Scientist: The target is 5-carboxymethyl-2-hydroxymuconate isomerase from Alphaproteobacteria. Its sequence is MPHLSIQYSPQLDQSHDIKALCEQLGEVMVETGVFPRAGVRVRAFPAHHEFVADGHPDNAFVAMQAFVGAGRSLEDKQGAGSAIYAVAEAFFSDRLAGGHFLLSFEIFENDPALSWKRNTILPRLKVEAEPR

The starting design, an 80-residue minibinder, is GMRELEERYDAILEEALRELAPPRYRERIRRRARRFARRHLRPAVESSGRVDLDLFDDVSGRIVLFLVRRQLRRLRAADS

Backbone model:
């Protein structure tokens, strides 16, 4: 089940809607066709303390990590990752035009022997989608 | 504005379709790729408020390449 974790410089809350970022990236994850909706979740954490590169006070970062289950091809992970990252780049296009911003994204694949989950959302969505 | 960005995206998409997609699949892939941009790329660009055109072209190229290749795989699998 894929999930996206985001850490970011809190100054960005003054200029960008980070809630909207989470919503937009969650929908992108579904729209890639690689990740099922029922398991997708995105959350963002403002950094309580940070240091970025040379410490310039205008510097800000956004760091994203996707954690995905096994069984997807490298090609599918690369394609979905590229699309997710591209939408994030568009979202921060203003910051990427300057010299004080670092955006990064990595994908990590879970070992199935070291992953536990119980999902009550999936069966609810199946019931709601059934015709009468 | 947004009209210019949509035109740039569409130009990139048409080039990718010509290079990668058999004619019989192009319309279905075009519709999917345009819907993706409308639903996911446009809101992201609007959230930024400022757009570097070179960045936009690069972003658009990566999105288009992904969508064309994935939709081709899906359509070919459905025809097999």
């Amino acid at each position: 089940m894929p999930h996206l974790s985001i850490q970011y410089s809190p100054q960005l809350d003054q200029s960008h809607d980070i809630k909207a970022l989470c919503e937009q990236l969650g929908e992108v994850m579904v729209e890639t066709g690689v990740f099922p909706r029922a398991g997708v979740r995105v959350r963002a954490f403002p950094a309580h303390h940070e240091f970025v590169a040379d410490g310039h006070p205008d510097n800000a970062f956004v760091a994203m990590q996707a954690f995905v289950g096994a069984g997807r091809s490298l090609e599918d992970k690369q394609g979905a990752g590229s699309a997710i990252y591209a939408v994030a780049e568009a979202f921060f296009s203003d910051r990427l035009a300057g010299g004080h911003f670092l955006l990064s994204f990595e994908i990590f694949e879970n070992d199935p022997a070291l992953s536990w989950k119980r999902n009550t959302i999936l069966p609810r969505l199946k019931v709601e989608a059934e015709p009468r | 504005g947004m009209r210019e960005l949509e035109e740039r995206y569409d130009a990139i998409l048409e080039e990718a379709l010509r290079e990668l997609a058999p004619p019989r699949y192009r319309e279905r892939i075009r519709r999917r790729a345009r819907r993706f941009a409308r639903r996911h790329l446009r809101p992201a660009v609007e959230s930024s408020g400022r757009v570097d055109l070179d960045l936009f072209d690069d972003v658009s190229g990566r999105i288009v390449l992904f969508l064309v290749r994935r939709q081709l795989r899906r359509l070919r699998a459905a025809d097999s």

What is the site like?

Colleague: It is mostly helical, with nonpolar target residues such as Val28, Ala86 and Phe91 bordered by acidic ones such as Glu31, Glu89 and Asp94. The binder meets it with its second and third helices and the loop between them. All structures and binding changes here come from a computational model, not from measurement.

Scientist: What does L55N+V59A do to the binder?

Colleague: Computed binding goes down. Leu55 packs against the target's Glu89, Ser93 and Leu96, whereas polar Asn55 only grazes the surface. Ala59 keeps valine's contact with target Ala86 but loses Glu89. The thinner packing probably explains the drop.

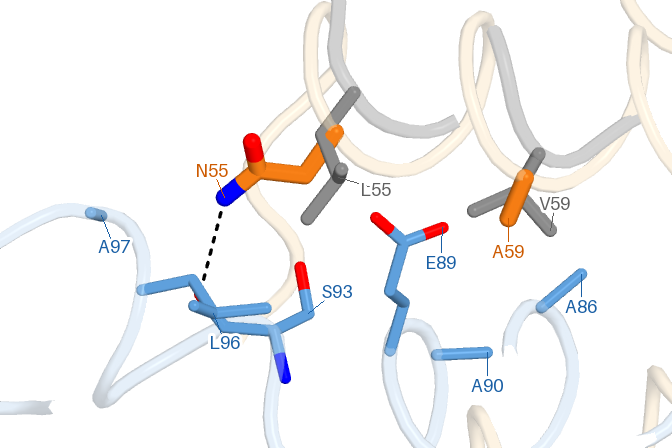
L55N+V59A near target Ala86, Glu89, Ser93 and Leu96, with old side chains gray, new ones orange and target residues blue. Here and below, any dashes link polar atoms that lie close in one sampled model; the discussion ignores those that don't recur across predictions.

Scientist: And H40D+S48N?

Colleague: Predicted affinity falls sharply, and no reliable pose emerges. In the parent sequence, His40 lies against the target's Glu27, Val28 and Glu31, while Ser48 hydrogen-bonds to its Ser93 and Asp94. An aspartate beside two glutamates may be repelled, though either change could be responsible.

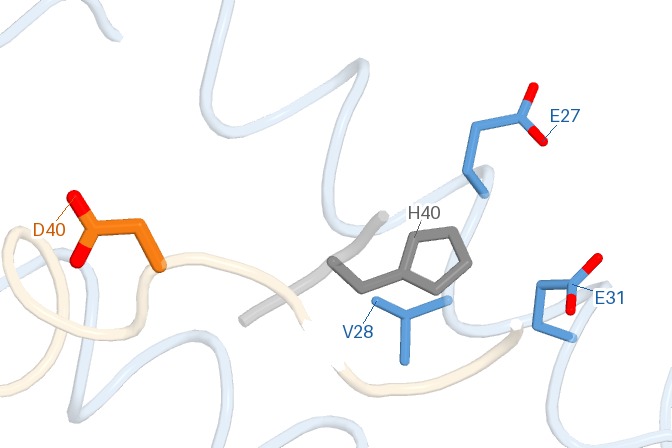
H40D laid onto the earlier design's pose, beside target Glu27, Val28 and Glu31.

Scientist: How does S47V+L55S fare?

Colleague: It scores far below the parent sequence, with its placement uncertain. Valine lacks the hydroxyl with which Ser47 can hydrogen-bond to target Gln24, and serine cannot match Leu55's nonpolar bulk against target Leu96. Both losses could matter.

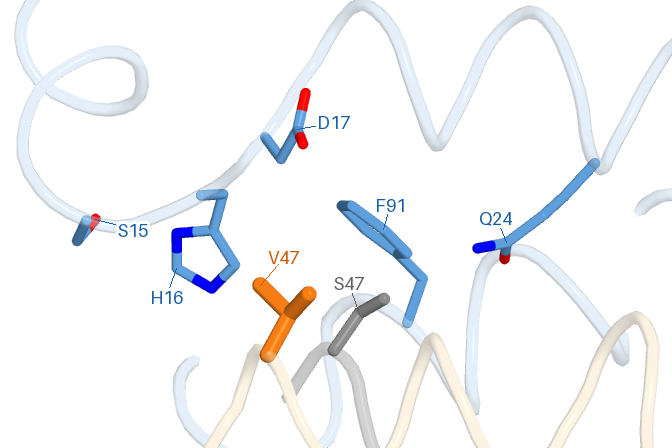
S47V with target His16, Gln24 and Phe91.

Scientist: What about R50Y+D52E, in the loop?

Colleague: Computed binding is essentially unchanged, so the parent sequence stays. Tyr50 keeps arginine's backbone hydrogen bond to target Ser93, which needs no particular side chain. Glu52 loses aspartate's backbone bond to that serine, but both new residues touch target Ala97, perhaps compensating.

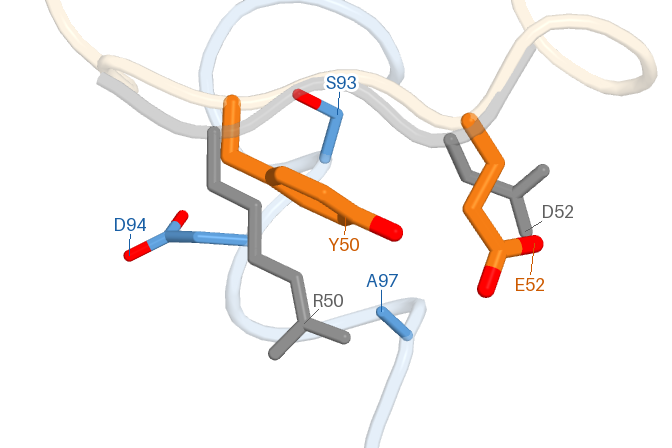
R50Y+D52E beside target Ser93, Asp94 and Ala97.

Scientist: What happens with R32Y+V59R?

Colleague: The pair is predicted to weaken binding greatly, leaving no dependable pose. It removes Arg32's salt bridge to target Glu31 and puts a long, charged side chain where Val59 fits against target Ala86 and Glu89. This variant cannot separate the two effects.

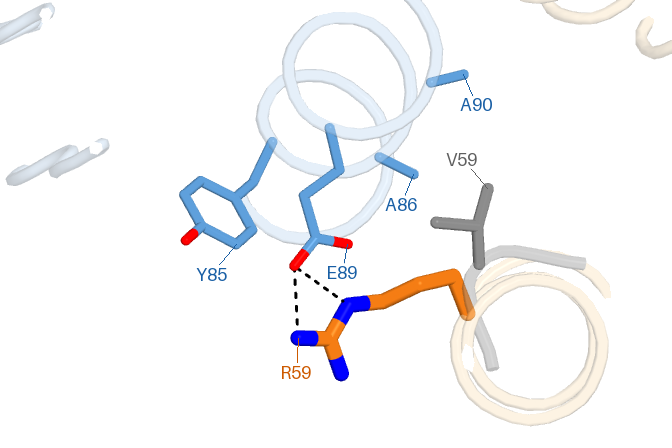
V59R near target Tyr85, Ala86, Glu89 and Ala90.

Scientist: And I63L+F66N, on the third helix?

Colleague: Predicted affinity rises, and this becomes the parent sequence. Leu63 reaches target Ala83 as well as the Ala86 that isoleucine touches. Phe66's packing on the target's Thr32, Gly79, Ala80 and Ala83 gives way to a hydrogen bond from Asn66 to the Gly79 backbone. Glycine leaves its backbone accessible, which may suit a small amide. Contacts also shift elsewhere, so neither change gets sole credit.

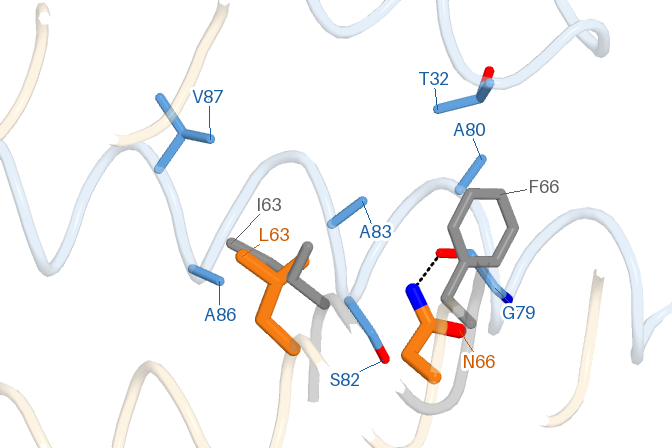
I63L+F66N with target Thr32, Gly79, Ala83 and Ala86.

Scientist: From there, what does R32Q+L55P do?

Colleague: Computed binding goes down steeply, and the model cannot place the binder with confidence. Neutral glutamine cannot keep Arg32's salt bridge to target Glu31. Proline replaces the leucine resting on target Ser93 and Leu96, and it may also distort the binder's third helix.

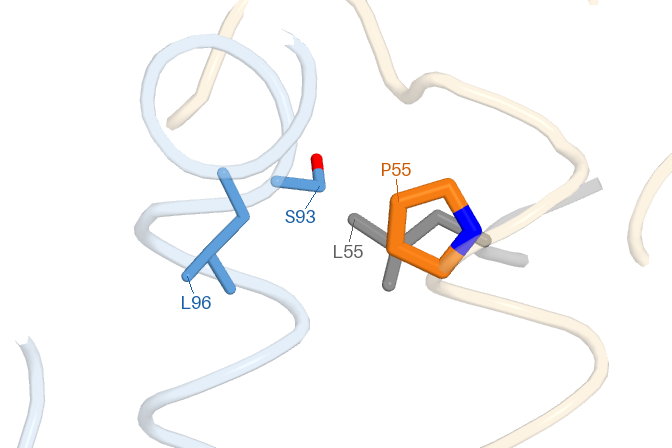
L55P beside target Ser93 and Leu96.

Scientist: How about R50A+D52P?

Colleague: This variant scores above the parent sequence and replaces it. Ala50 retains arginine's backbone-to-backbone hydrogen bond with target Asp94. Pro52 packs on target Ser93 in addition to the Ala97 that aspartate touches, and the binder's Val51 now meets Ser93 too. Proline may stiffen the loop in a useful shape, although the changes come together.

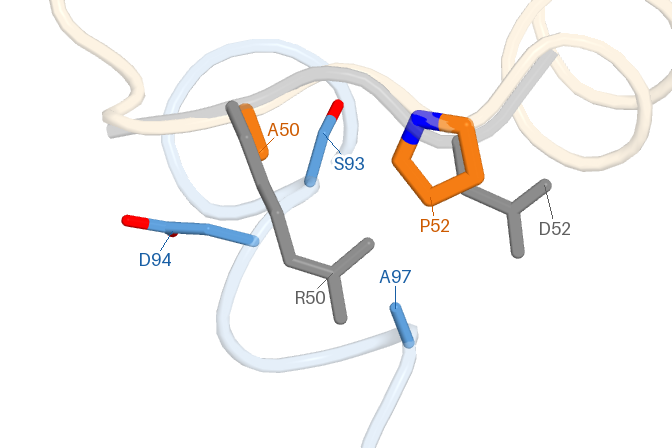
R50A+D52P beside target Ser93, Asp94 and Ala97.

Scientist: What comes of A44G+R62Q?

Colleague: Predicted affinity falls a long way, with no trustworthy pose. Ala44 nestles against the target's Val87, Ala90 and Phe91, and glycine removes its methyl group while tending to loosen helices. Glutamine also gives up Arg62's salt bridge to target Glu89.

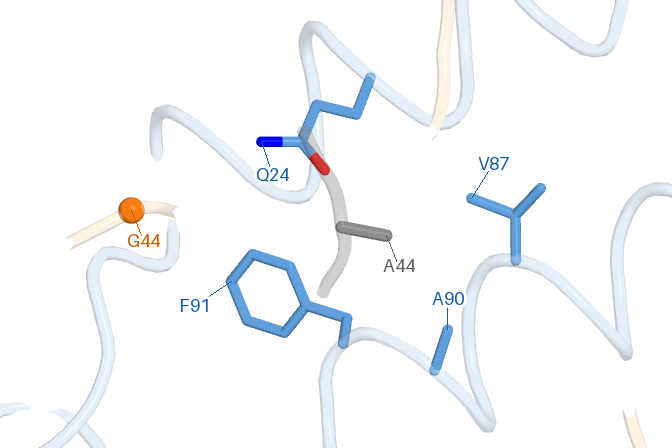
A44G laid onto the earlier design's pose, with target Gln24, Val87, Ala90 and Phe91.

Scientist: And P52L+R62H?

Colleague: It scores far below the parent sequence, and its pose is unresolved. Leucine replaces the rigid proline lying on target Ser93 and Ala97. Histidine, shorter than arginine and mostly neutral, is a poor partner for target Glu89. Both variants lacking Arg62 suggest that its salt bridge matters, but neither isolates it.

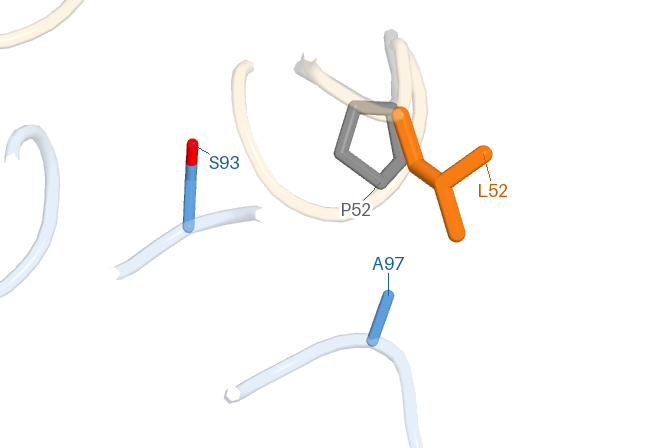
P52L next to target Ser93 and Ala97.

Scientist: What is the effect of R35H+V45I?

Colleague: Predicted affinity holds about level, so neither change is kept. His35 loses arginine's salt bridge to target Glu31, while Ile45 packs on target Ala90, which valine only brushes. The binder's Arg39 also pairs with target Glu27. The gains and losses may cancel.

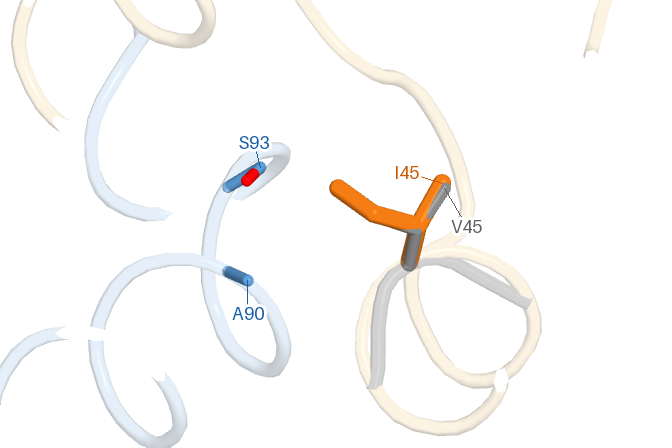
V45I near target Ala90 and Ser93.

Scientist: What about L41Q alone?

Colleague: It is predicted to weaken binding severely, and no clear pose remains. Leu41 hardly reaches target Ala90, so the contacts don't explain this. The leucine may help hold the binder's own helices together, a job that polar glutamine would do poorly.

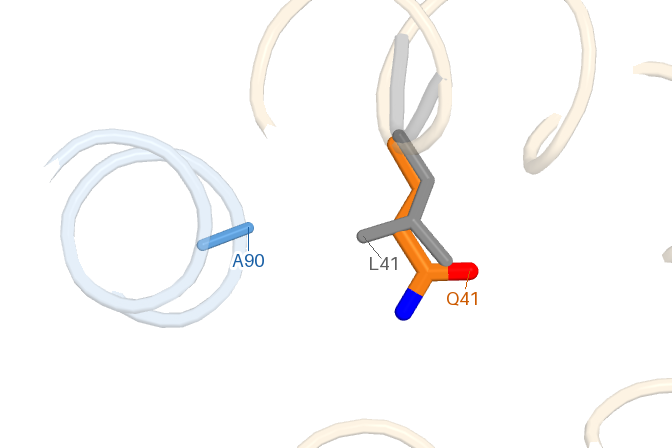
L41Q near target Ala90.

Scientist: How does F36L+R70N turn out?

Colleague: Computed binding goes down heavily, and the binder's position is uncertain. Phe36 spans the target's Glu31, Ala83 and Val87, while Arg70 hydrogen-bonds to its Thr32 backbone and rests on Gly79. The smaller replacements may not reach these partners.

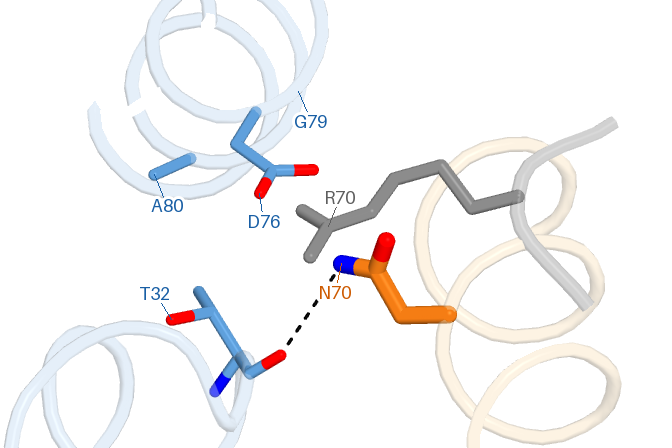
R70N with target Thr32, Asp76, Gly79 and Ala80.

Scientist: And R32Y by itself?

Colleague: It is predicted to strengthen binding and joins the parent sequence. By this stage Arg32 has no stable contact with the target, whereas Tyr32 both packs on target Glu31 and hydrogen-bonds to it. That seems to outweigh the binder's Phe36 losing target Ala83 and Val87. It also makes V59R the likelier cause of the earlier drop with R32Y+V59R, though the parent sequence differs.

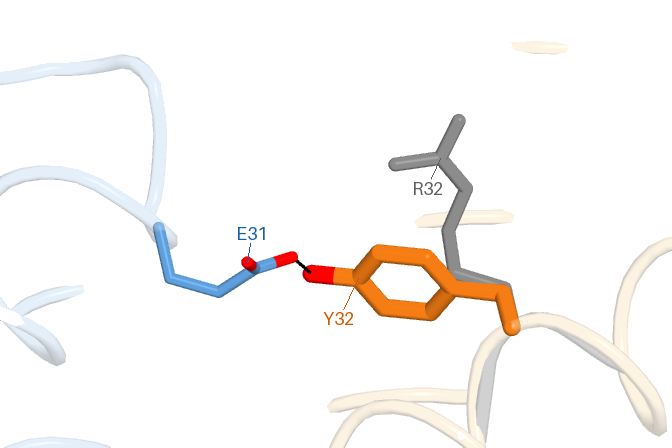
R32Y beside target Glu31.

Scientist: What does V45A+A50R do?

Colleague: Computed binding hardly moves, and the parent sequence stands. Ala45, like valine, only skims target Ala90. Arg50 keeps alanine's backbone bond to target Asp94 and adds some packing there. Position 50 seems to work mainly through its backbone, which hints that Pro52 drives the gain from R50A+D52P.

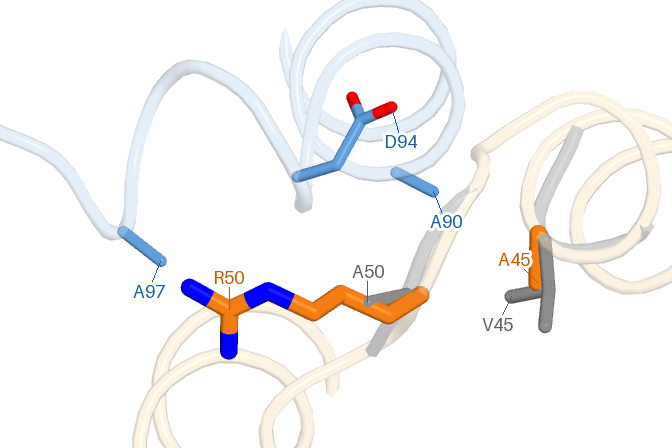
V45A+A50R with target Ala90, Asp94 and Ala97.

Scientist: And V51A?

Colleague: Predicted affinity falls. Alanine still touches target Ser93, as valine does, but the binder's Pro52 loses that serine and Ala50 loses its backbone bond to target Asp94. Despite new hydrogen bonds from the binder's Ser48, the loop seems to sit less well without the branched valine.

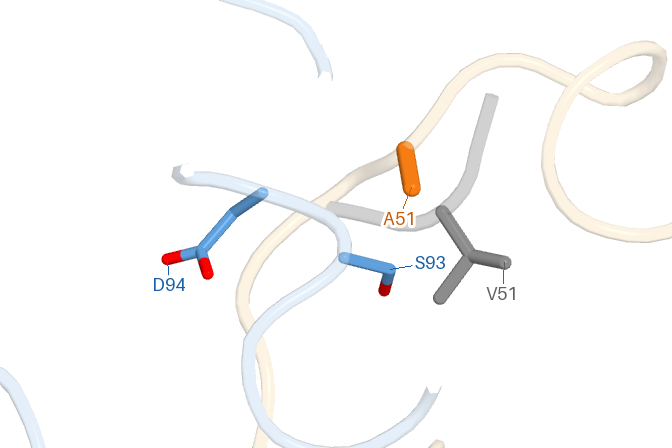
V51A beside target Ser93 and Asp94.

Scientist: What happens with L41V+S48K?

Colleague: The variant scores far below the parent sequence. Val41 loses leucine's faint contact with target Ala90. Lys48 reaches the target's His16 and Phe91 but gives up serine's hydrogen bonds to Asp94. The binder's His40 and Ser47 also lose hydrogen bonds, to target Glu31 and Gln24, so the second helix may be shifting.

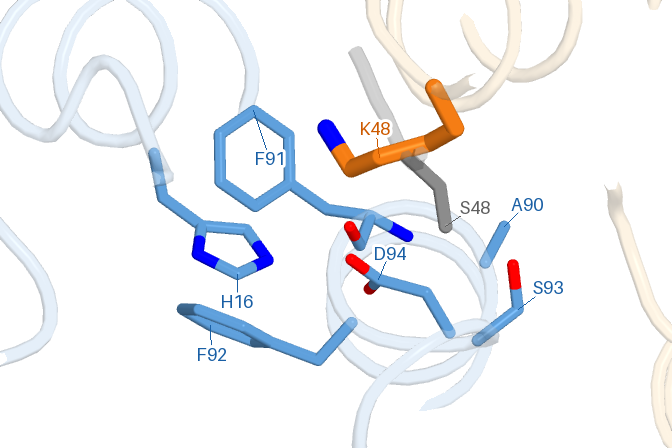
S48K among target His16, Phe91, Ser93 and Asp94.

Scientist: And H40T?

Colleague: Computed binding goes down. Threonine still packs on the target's Glu27, Val28 and Glu31 but lacks histidine's hydrogen bond to Glu31. The binder's Tyr32 shifts its bond to that glutamate's backbone, and Ala44 loses target Val87. Histidine's longer reach probably helps it pack and bond at once.

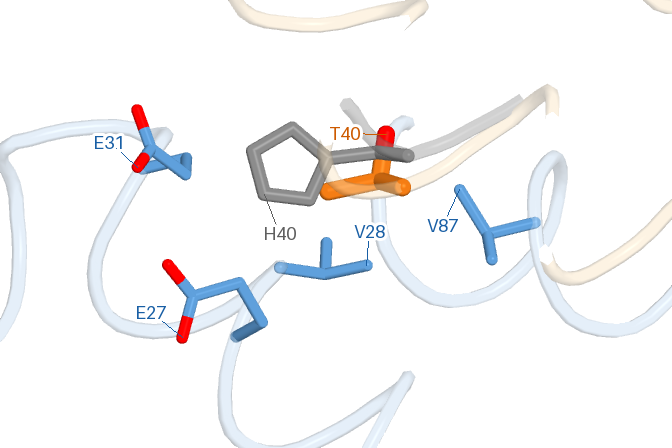
H40T with target Glu27, Val28, Glu31 and Val87.

Scientist: Which design comes out best overall?

Colleague: The one carrying R32Y+R50A+D52P+I63L+F66N. Its predicted binding is far above that of the start, and its modelled interface is confident. Its sequence is GMRELEERYDAILEEALRELAPPRYRERIRRYARRFARRHLRPAVESSGAVPLDLFDDVSGRLVLNLVRRQLRRLRAADS

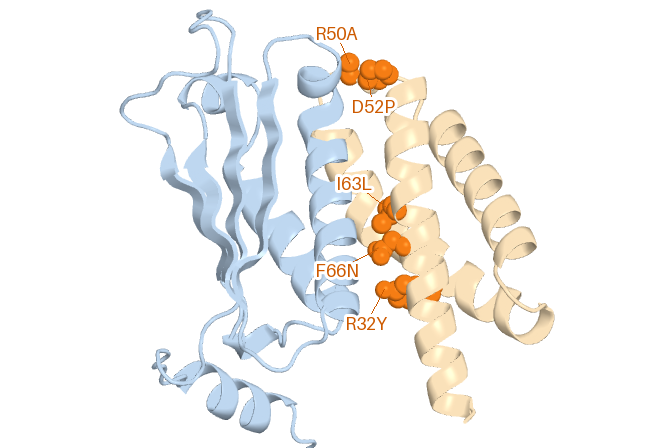
The whole final complex, with the target pale blue, the binder pale orange and side chains that differ from the start as orange spheres.

Scientist: So what does this target want from a binder?

Colleague: On the binder's second helix, the predictions favor side chains that both pack and hydrogen-bond, with Tyr32 and His40 at target Glu31. Small Ala44 fits against the target's Val87, Ala90 and Phe91, and Ser47 bonds to its Gln24. In the loop, they favor Ser48 and backbone hydrogen bonds at target Asp94, with Val51 and Pro52 on target Ser93. Positions 45 and 50 appear tolerant.

On the third helix, they favor nonpolar Leu55, Val59 and Leu63 along the target surface from Leu96 to Ala83, Asn66 at the target's Gly79 backbone, and Arg62 opposite its Glu89. Much of that rests on paired changes, so the individual roles are inferred.

Single changes argue against shrinking His40 or Val51, and against making Leu41 polar despite its slight contact. Less directly, the predictions discourage an acid at 40, a larger residue at 48, a polar residue or proline at 55, glycine at 44, arginine at 59, and shortening Phe36 and Arg70 together.